# Antibody Fv edits against a DUF469 domain-containing protein

The target is a DUF469 domain-containing protein from Gammaproteobacteria.

Target sequence (residues carry no prefix): MTTNRSKRLRKKLYVGEFQVLGFAFSCKVNADDDTQYDVLLDSFIDFIESRNLVMGGGANHESFDGFVVAEGRYDSATDEDRAAVEKWLNEHAICSQVQVEALVDINHGE

Starting Fv (heavy chain H:, light chain L:, each numbered sequentially): VH: EVQLVQSGAEVKKPGESLKISCKGSGYDFTFALIGWVRQMPGKGLEWMGIITLYISEARYSPSFQGQVTISADKSITTAYLQWSSLKASDTAMYYCARKNHYLGPRAFALWGQGTLVTVSS VL: DIVMTQTPLSSPVTLGQPASISCRSSQSLLGRFGKNRLSWLQQRPGQPPRLLIYEASNRASGVPDRFSGSGAGTDFTLKISRVEAEDVGVYYCMQNKLNPITFGGGTKVEIK

Backbone model:
Amino acid sequence: MTTNRSKRLRKKLYVGEFQVLGFAFSCKVNADDDTQYDVLLDSFIDFIESRNLVMGGGANHESFDGFVVAEGRYDSATDEDRAAVEKWLNEHAICSQVQVEALVDINHGE
Amino acid sequence: EVQLVQSGAEVKKPGESLKISCKGSGYDFTFALIGWVRQMPGKGLEWMGIITLYISEARYSPSFQGQVTISADKSITTAYLQWSSLKASDTAMYYCARKNHYLGPRAFALWGQGTLVTVSS
Amino acid sequence: DIVMTQTPLSSPVTLGQPASISCRSSQSLLGRFGKNRLSWLQQRPGQPPRLLIYEASNRASGVPDRFSGSGAGTDFTLKISRVEAEDVGVYYCMQNKLNPITFGGGTKVEIK
């Protein structure tokens, strides 16, 4: 693979082999109390961490929305990770209308 | 009080199959992450793999991929570690460990008592 | 894989004296959201491992305050301020930042 930038610069700019991909997800939540919501959040975070993923973003008792990235600084989320998250959310009793978006560059919007 | 109870010690011959269990007690075991750890005689701890019980998704350390099967039965809150053909080098103590779910530390806080597996002719 | 290196391999200690165990990782254990993904385990003779410290410095429930953890990034320390007879055993550091989860080689604490 040919590039006109040094490896050090490619690492600093997160381009080339150092591109980092993540994905957004959303779903509706039908939770009546904080316990159902807390269990959803805790169990989802444990699940994605088992795949070396982490999430940022917000959630509330009516919707669960987030952005998933890999834990490693130069690691990317994959389409296999997207499928696993979609399966997990679709199988959860209080989640509905699950949407898992395509991979995008977390630093450059692509 | 939440605890993990493992199946009893096993004495087996090379080539035999084996399935050992780790049963949780407590209300929220369905969403647990259960890990399996090997400790060979006189040696340290080795991570074998982990299962997300809720969706029965197992992930393995590379050195154990294809060597064992990790599975679960959610209805009885039990995780399993299984060999299709035991080798003498599988002689070890095997522990299960649980990551806490609801409001607990994000660490493997609960450990089973261990299952000693002895494989000899 | 993240390599975990513990020193010393053996720590004979006079009762009531302090013990200090070092753990270094081959890469930073600091997660994206600011937590050091390092735990310390105690394994008494003939017993399963027991969680002592999580996230580098938080004591697990029921762990005496003579145990303390410190450090960040790649360098971590477990200290026992006053070693008691019940503290005999092997201590392991454990990272859970990236799979596969990996352990240090262990440090045997014994009374001399």

All structures and binding outcomes here are computed predictions, not measurements.

## 1. L:Arginine 37 to histidine and L:leucine 98 to threonine

In the starting Fv, our first working design, L:Arg37 forms a salt bridge with target Glu49, and L:Leu98 rests against Asn52 and Glu71. The edited pair is predicted to underperform the working design and is dropped.

The model cannot place this design reliably, so there are no new contacts to read. Histidine is shorter than arginine and mostly uncharged, making a lost salt bridge plausible, but either edit could be responsible.

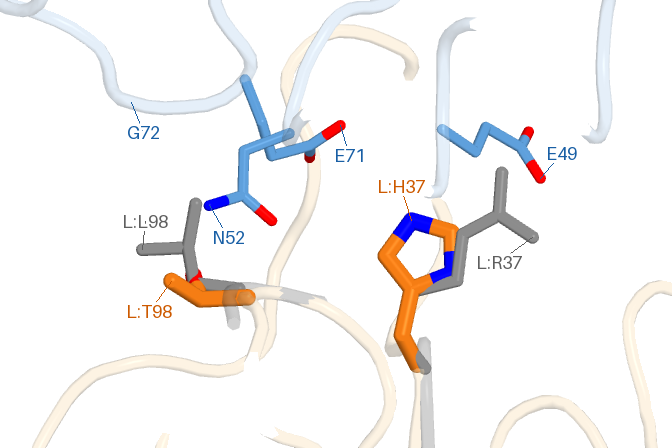
L:Arginine 37 to histidine and L:leucine 98 to threonine, with old side chains gray, new ones orange, and target Glu49, Asn52 and Glu71 blue. Only one of the repeated predictions is pictured each time, with dashes for its possible hydrogen bonds; some don't hold up in repeat predictions, and the text doesn't count them.

## 2. H:Glutamate 57 to aspartate and L:isoleucine 101 to tyrosine

H:Glu57 pairs with target Arg51, while L:Ile101 has no consistent target contact. What happens to predicted binding with these edits is that it goes up, so both carry forward.

H:Asp57 keeps the salt bridge and also meets Phe47, while L:Tyr101 only grazes Glu49 and Ser50. Elsewhere, H:Ile55 gains a backbone hydrogen bond to Lys87, H:Tyr102 reaches Asp42, and L:Lys97 pairs with Glu71. The shorter acid may let the surfaces sit closer, although neither edit is tested alone.

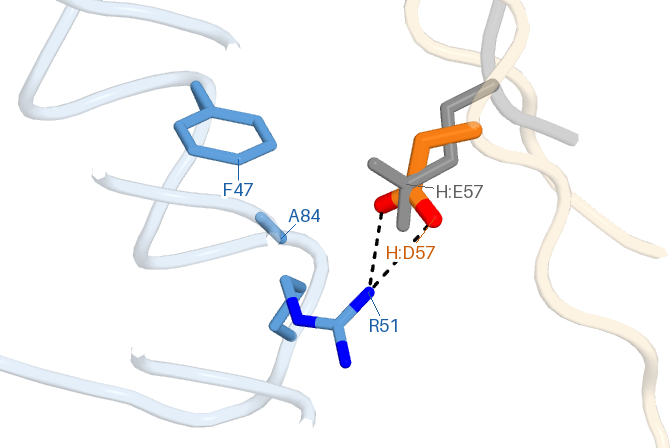
H:Glutamate 57 to aspartate, with target Phe47, Arg51 and Ala84.

## 3. H:Isoleucine 55 to tyrosine

H:Ile55, in CDR-H2, sits against target Phe47, Lys87 and Trp88. With tyrosine tried here, binding drops sharply, per the model, and isoleucine stays.

No dependable pose emerges. A compact, branched hydrophobe seems to suit this patch of helical surface, and a long aromatic side chain probably does not fit.

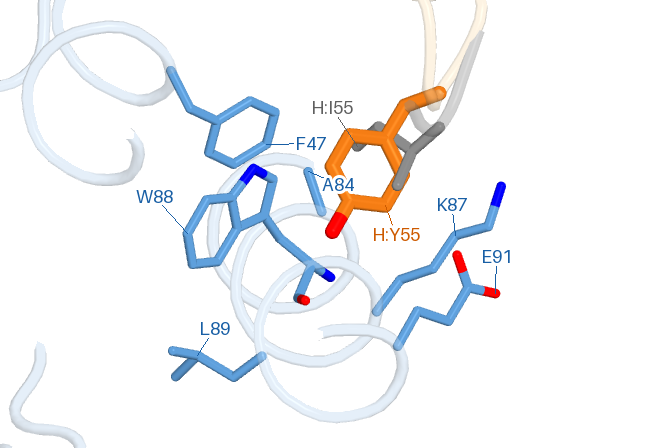
H:Isoleucine 55 to tyrosine, with target Phe47, Lys87 and Trp88.

## 4. H:Tyrosine 102 to asparagine

H:Tyr102, in CDR-H3, lies along a target helix, touching Thr35, Asp38, Val39 and Asp42. The asparagine design roughly matches the working design in predicted binding and is not adopted.

H:Asn102 trades the ring's packing for a backbone hydrogen bond to Asp42, and the salt bridge from L:Lys97 to Glu71 disappears. The ring apparently contributes less than its broad footprint suggests.

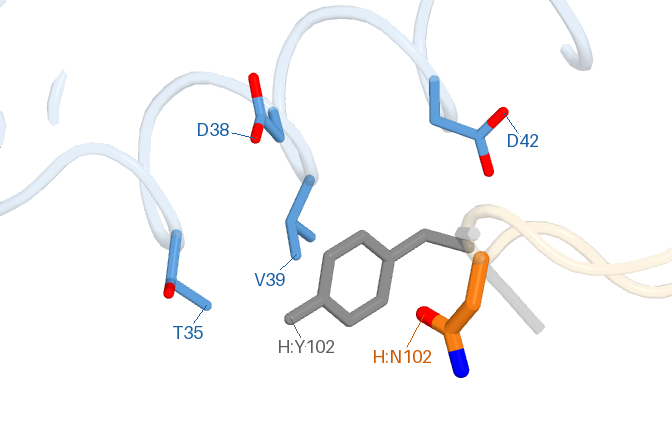
H:Tyrosine 102 to asparagine, with target Thr35, Asp38, Val39 and Asp42.

## 5. H:Tyrosine 102 to arginine

This edit replaces the same ring, which touches acidic Asp38 and Asp42, with a positive side chain. What happens to computed binding is that it stays about level, so tyrosine remains.

H:Arg102 leans on Val39 and pairs with neither acid. Nearby opposite charges do not guarantee a salt bridge, and the similar showing of such different residues suggests a permissive position.

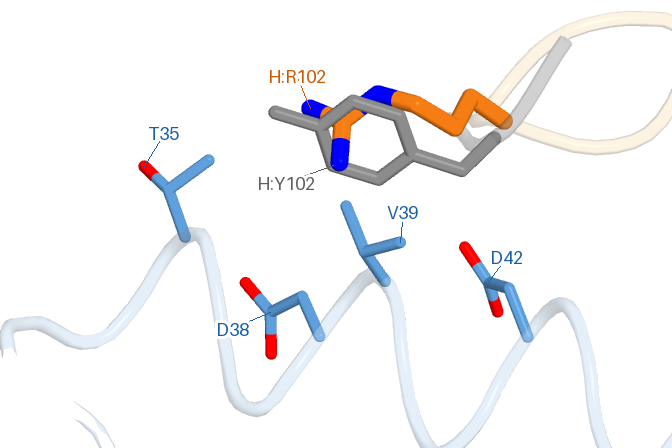
H:Tyrosine 102 to arginine, with target Thr35, Asp38, Val39 and Asp42.

## 6. H:Lysine 99 to histidine and H:arginine 106 to asparagine

Both CDR-H3 residues form salt bridges with the target's acidic helix: H:Lys99 with Asp46 and Glu49, and H:Arg106 with Asp42 and Asp46. The arginine also touches Ile45. With this pair tried, modelled binding falls steeply, and neither edit is kept.

The complex is too uncertain to interpret. Losing long, positive side chains opposite a row of carboxylates is the likely cause, though each edit's share is unknown.

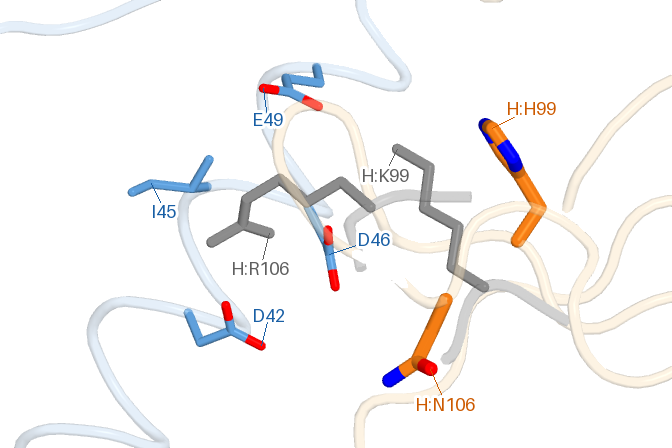
H:Lysine 99 to histidine and H:arginine 106 to asparagine, overlaid on the working design's pose, with target Asp42, Ile45, Asp46 and Glu49.

## 7. H:Phenylalanine 31 to tyrosine

H:Phe31, in CDR-H1, contacts target Ser43, Trp88 and His92. The tyrosine design is predicted to outperform the working design and takes its place.

H:Tyr31 retains those contacts, reaches Val39 and hydrogen bonds to His92. The gain probably comes from adding a hydroxyl near a polar partner while preserving the ring's packing.

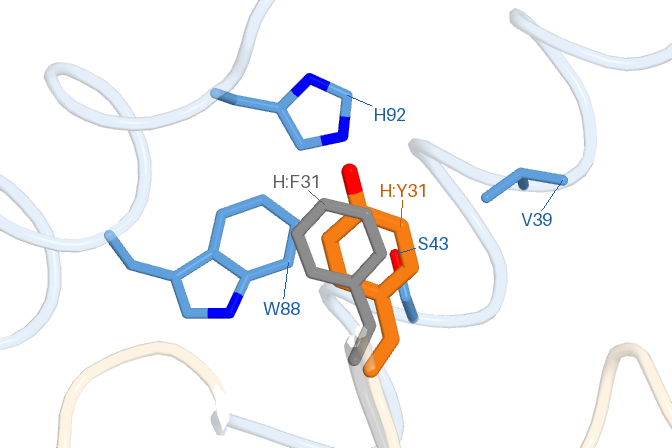
H:Phenylalanine 31 to tyrosine, with target Val39, Ser43, Trp88 and His92.

## 8. H:Tyrosine 54 to lysine

H:Tyr54, in CDR-H2, rests on target Trp88 and Glu91 and hydrogen bonds to the backbone of Glu91 and His92. What happens to predicted binding with lysine is that it hardly moves, so the working design stands.

H:Lys54 lies against Trp88, Glu91 and His92, hydrogen bonding to His92 and the Trp88 backbone. Meanwhile, H:Tyr31 loses its Trp88 contact and its bond to His92. The two positions share target partners, so gains and losses may cancel.

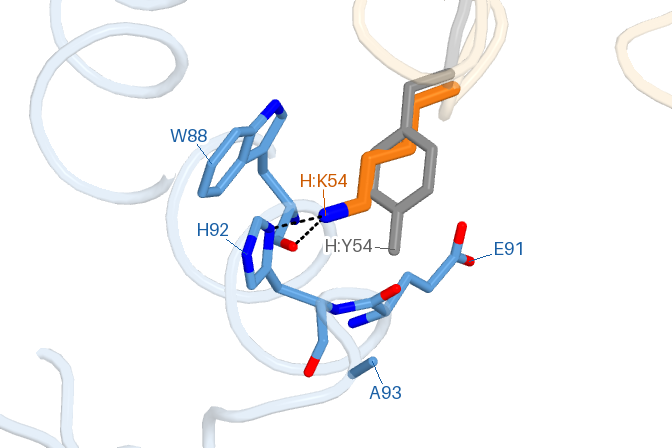
H:Tyrosine 54 to lysine, with target Trp88, Glu91 and His92.

## 9. L:Leucine 98 to aspartate

L:Leu98, in CDR-L3, touches the target loop residues Asn52 and Glu71. With aspartate tried, binding drops, per the model, and leucine stays.

L:Asp98 gives up that packing and puts a negative charge near Glu71, while H:Tyr31 loses contact with Trp88. Charge repulsion plus lost packing is a reasonable explanation.

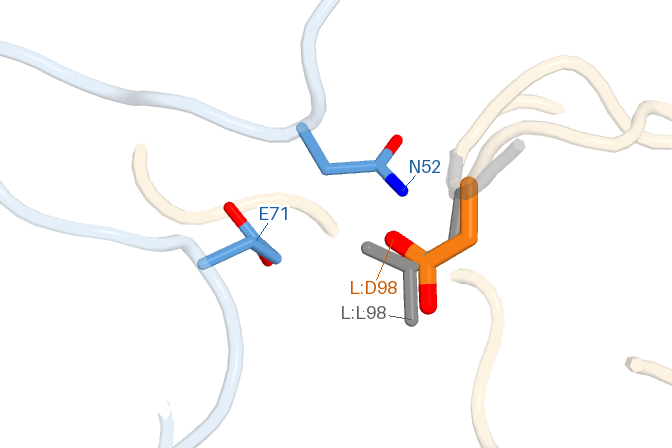
L:Leucine 98 to aspartate, with target Asn52 and Glu71.

## 10. H:Threonine 52 to tyrosine

H:Thr52 is a small CDR-H2 residue touching target Phe47. The tyrosine design is predicted to underperform the working design by a wide margin and is discarded.

H:Tyr52 still meets Phe47 and adds packing and a hydrogen bond with Trp88, but H:Tyr31 loses its Trp88 contact and His92 bond. Those same losses are tolerated in design 8, so the contacts do not explain a drop this large. Crowding by the bigger ring is one possibility.

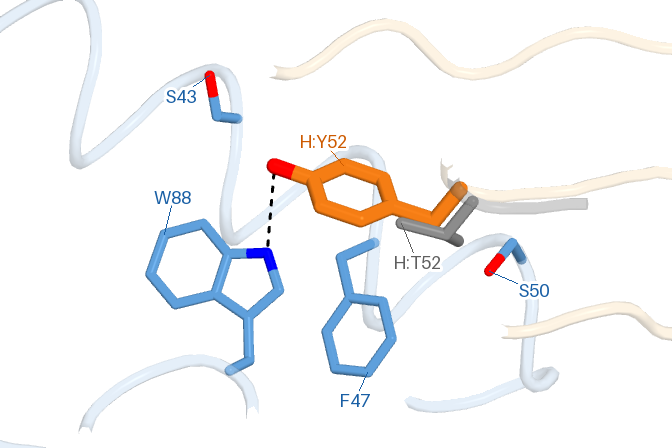
H:Threonine 52 to tyrosine, with target Ser43, Phe47, Ser50 and Trp88.

## 11. H:Tyrosine 54 to histidine and L:glycine 31 to serine

H:Tyr54 contacts target Trp88, Glu91 and the His92 backbone, while L:Gly31, in CDR-L1, has no regular target partner. What happens to modelled binding with this pair is that it rises, and both edits join the working design.

H:His54 stays against Trp88 and Glu91 and now hydrogen bonds to the Trp88 backbone. L:Ser31 just brushes Glu71, and H:Tyr31 gives up its Val39 contact and His92 bond. The smaller ring may fit better, or serine may steady its loop, but the effects cannot be separated.

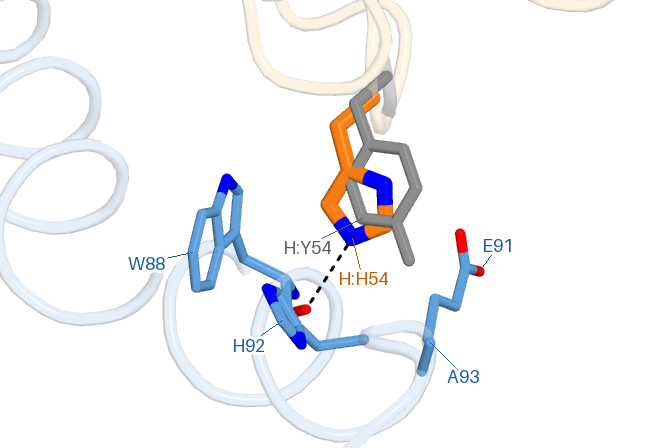
H:Tyrosine 54 to histidine, with target Trp88, Glu91 and His92.

## 12. H:Tyrosine 31 to leucine and H:aspartate 57 to glycine

H:Tyr31 now touches target Ser43 and His92. H:Asp57 sits against Phe47 and forms a salt bridge with Arg51. With these edits tried, computed binding falls a long way, and both are dropped.

H:Leu31 keeps the same neighbors, but H:Gly57 no longer engages the target. The pose shifts, and H:Leu33 comes away from Asp46 and Phe47. Losing the aspartate anchor looks the likelier cause, though the leucine may contribute.

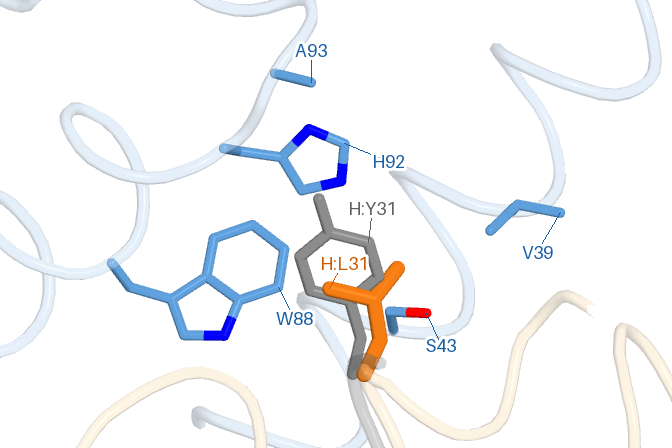
H:Tyrosine 31 to leucine, with target Val39, Ser43, Trp88 and His92.

## 13. H:Arginine 106 to histidine and L:arginine 32 to isoleucine

H:Arg106 pairs with target Asp42 and Asp46 and touches Ile45. L:Arg32, in CDR-L1, lies across Val54, Val69 and Glu71, with backbone-mediated hydrogen bonds to Ala70 and Glu71. This design is predicted to trail the working design and is not kept.

H:His106 only skims Asp46 and Glu49, and L:Ile32 retains just Val54. L:Phe33 loses Val54 and Met55, and H:Tyr102 loses Asp38, although H:Lys74 gains a salt bridge to Glu91. Both the lost CDR-H3 charge pairing and the reduced light-chain packing could matter.

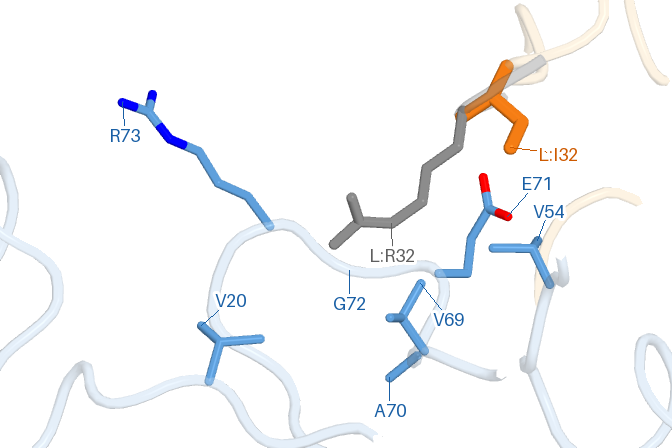
L:Arginine 32 to isoleucine, with target Val54, Val69, Ala70 and Glu71.

## 14. H:Aspartate 57 to arginine and L:tyrosine 101 to histidine

H:Asp57 contacts target Phe47 and pairs with Arg51, while L:Tyr101 lightly touches Glu49 and Ser50. What happens to predicted binding is that it goes far down, leaving the working design unchanged.

The model finds no trustworthy arrangement. Placing a positive charge opposite Arg51 is the main suspect, consistent with design 12, although each of these designs carries a second edit.

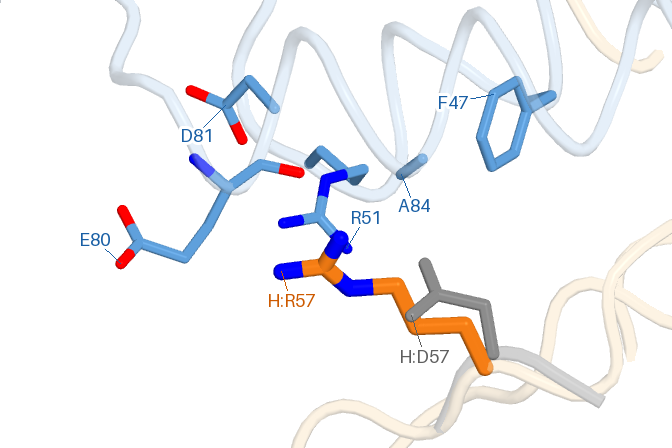
H:Aspartate 57 to arginine, overlaid on the working design's pose, with target Phe47, Arg51 and Ala84.

## 15. L:Arginine 32 to leucine

L:Arg32 spans target Val54, Val69 and Glu71 and hydrogen bonds with Ala70 and Glu71. With leucine tried alone, binding holds about steady, per the model, and arginine stays.

L:Leu32 touches Val54 and Glu71 without those hydrogen bonds, and H:Lys74 again pairs with Glu91. A positive charge at L:32 seems dispensable. That points toward H:His106 as the trouble in design 13, though isoleucine and leucine need not fit alike.

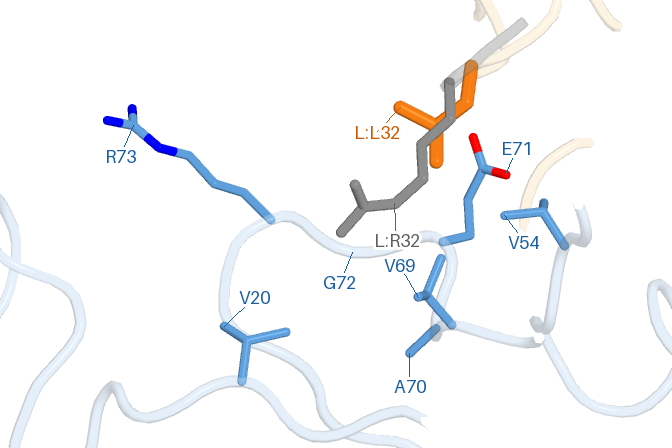
L:Arginine 32 to leucine, with target Val54, Val69, Ala70 and Glu71.

## What this target wants from a binder

Design 11 is the best overall, with a confidently modelled interface and far better predicted binding than the start. It carries H:Tyr31, H:His54, H:Asp57, L:Ser31 and L:Tyr101.

Final Fv: VH: EVQLVQSGAEVKKPGESLKISCKGSGYDFTYALIGWVRQMPGKGLEWMGIITLHISDARYSPSFQGQVTISADKSITTAYLQWSSLKASDTAMYYCARKNHYLGPRAFALWGQGTLVTVSS VL: DIVMTQTPLSSPVTLGQPASISCRSSQSLLSRFGKNRLSWLQQRPGQPPRLLIYEASNRASGVPDRFSGSGAGTDFTLKISRVEAEDVGVYYCMQNKLNPYTFGGGTKVEIK

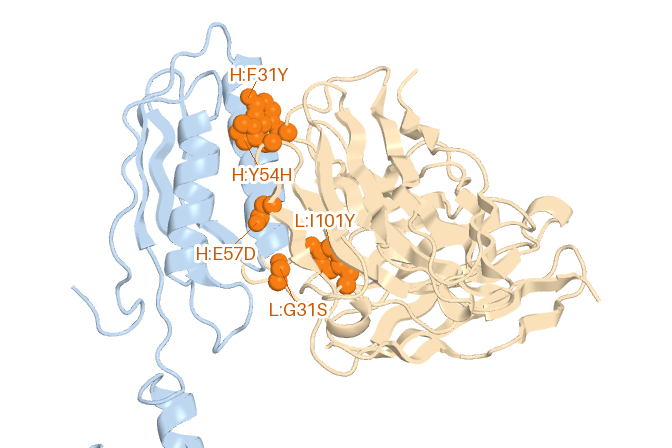
The whole final complex, with the target pale blue, the binder pale orange, and side chains that differ from the start as orange spheres.

The predictions favor charges matched locally to the target. Long, positive side chains at H:99, H:106 and L:37 face the strip of Asp42, Asp46 and Glu49, and an acid at H:57 faces Arg51. The evidence for each comes from paired edits.

Around target Phe47 and Trp88, they favor compact residues, H:Thr52 and H:Ile55, with tyrosine preferred to phenylalanine at H:31. H:54 accepts several side chains that can both pack and hydrogen bond, with histidine in the best design. Leucine suits L:98 beside Asn52 and Glu71, while H:102 tolerates varied chemistry and L:32 accepts arginine or leucine.

The predictions argue against bulky rings at H:52 or H:55, an acid at L:98, stripping positive charge from CDR-H3, and removing or reversing the charge at H:57.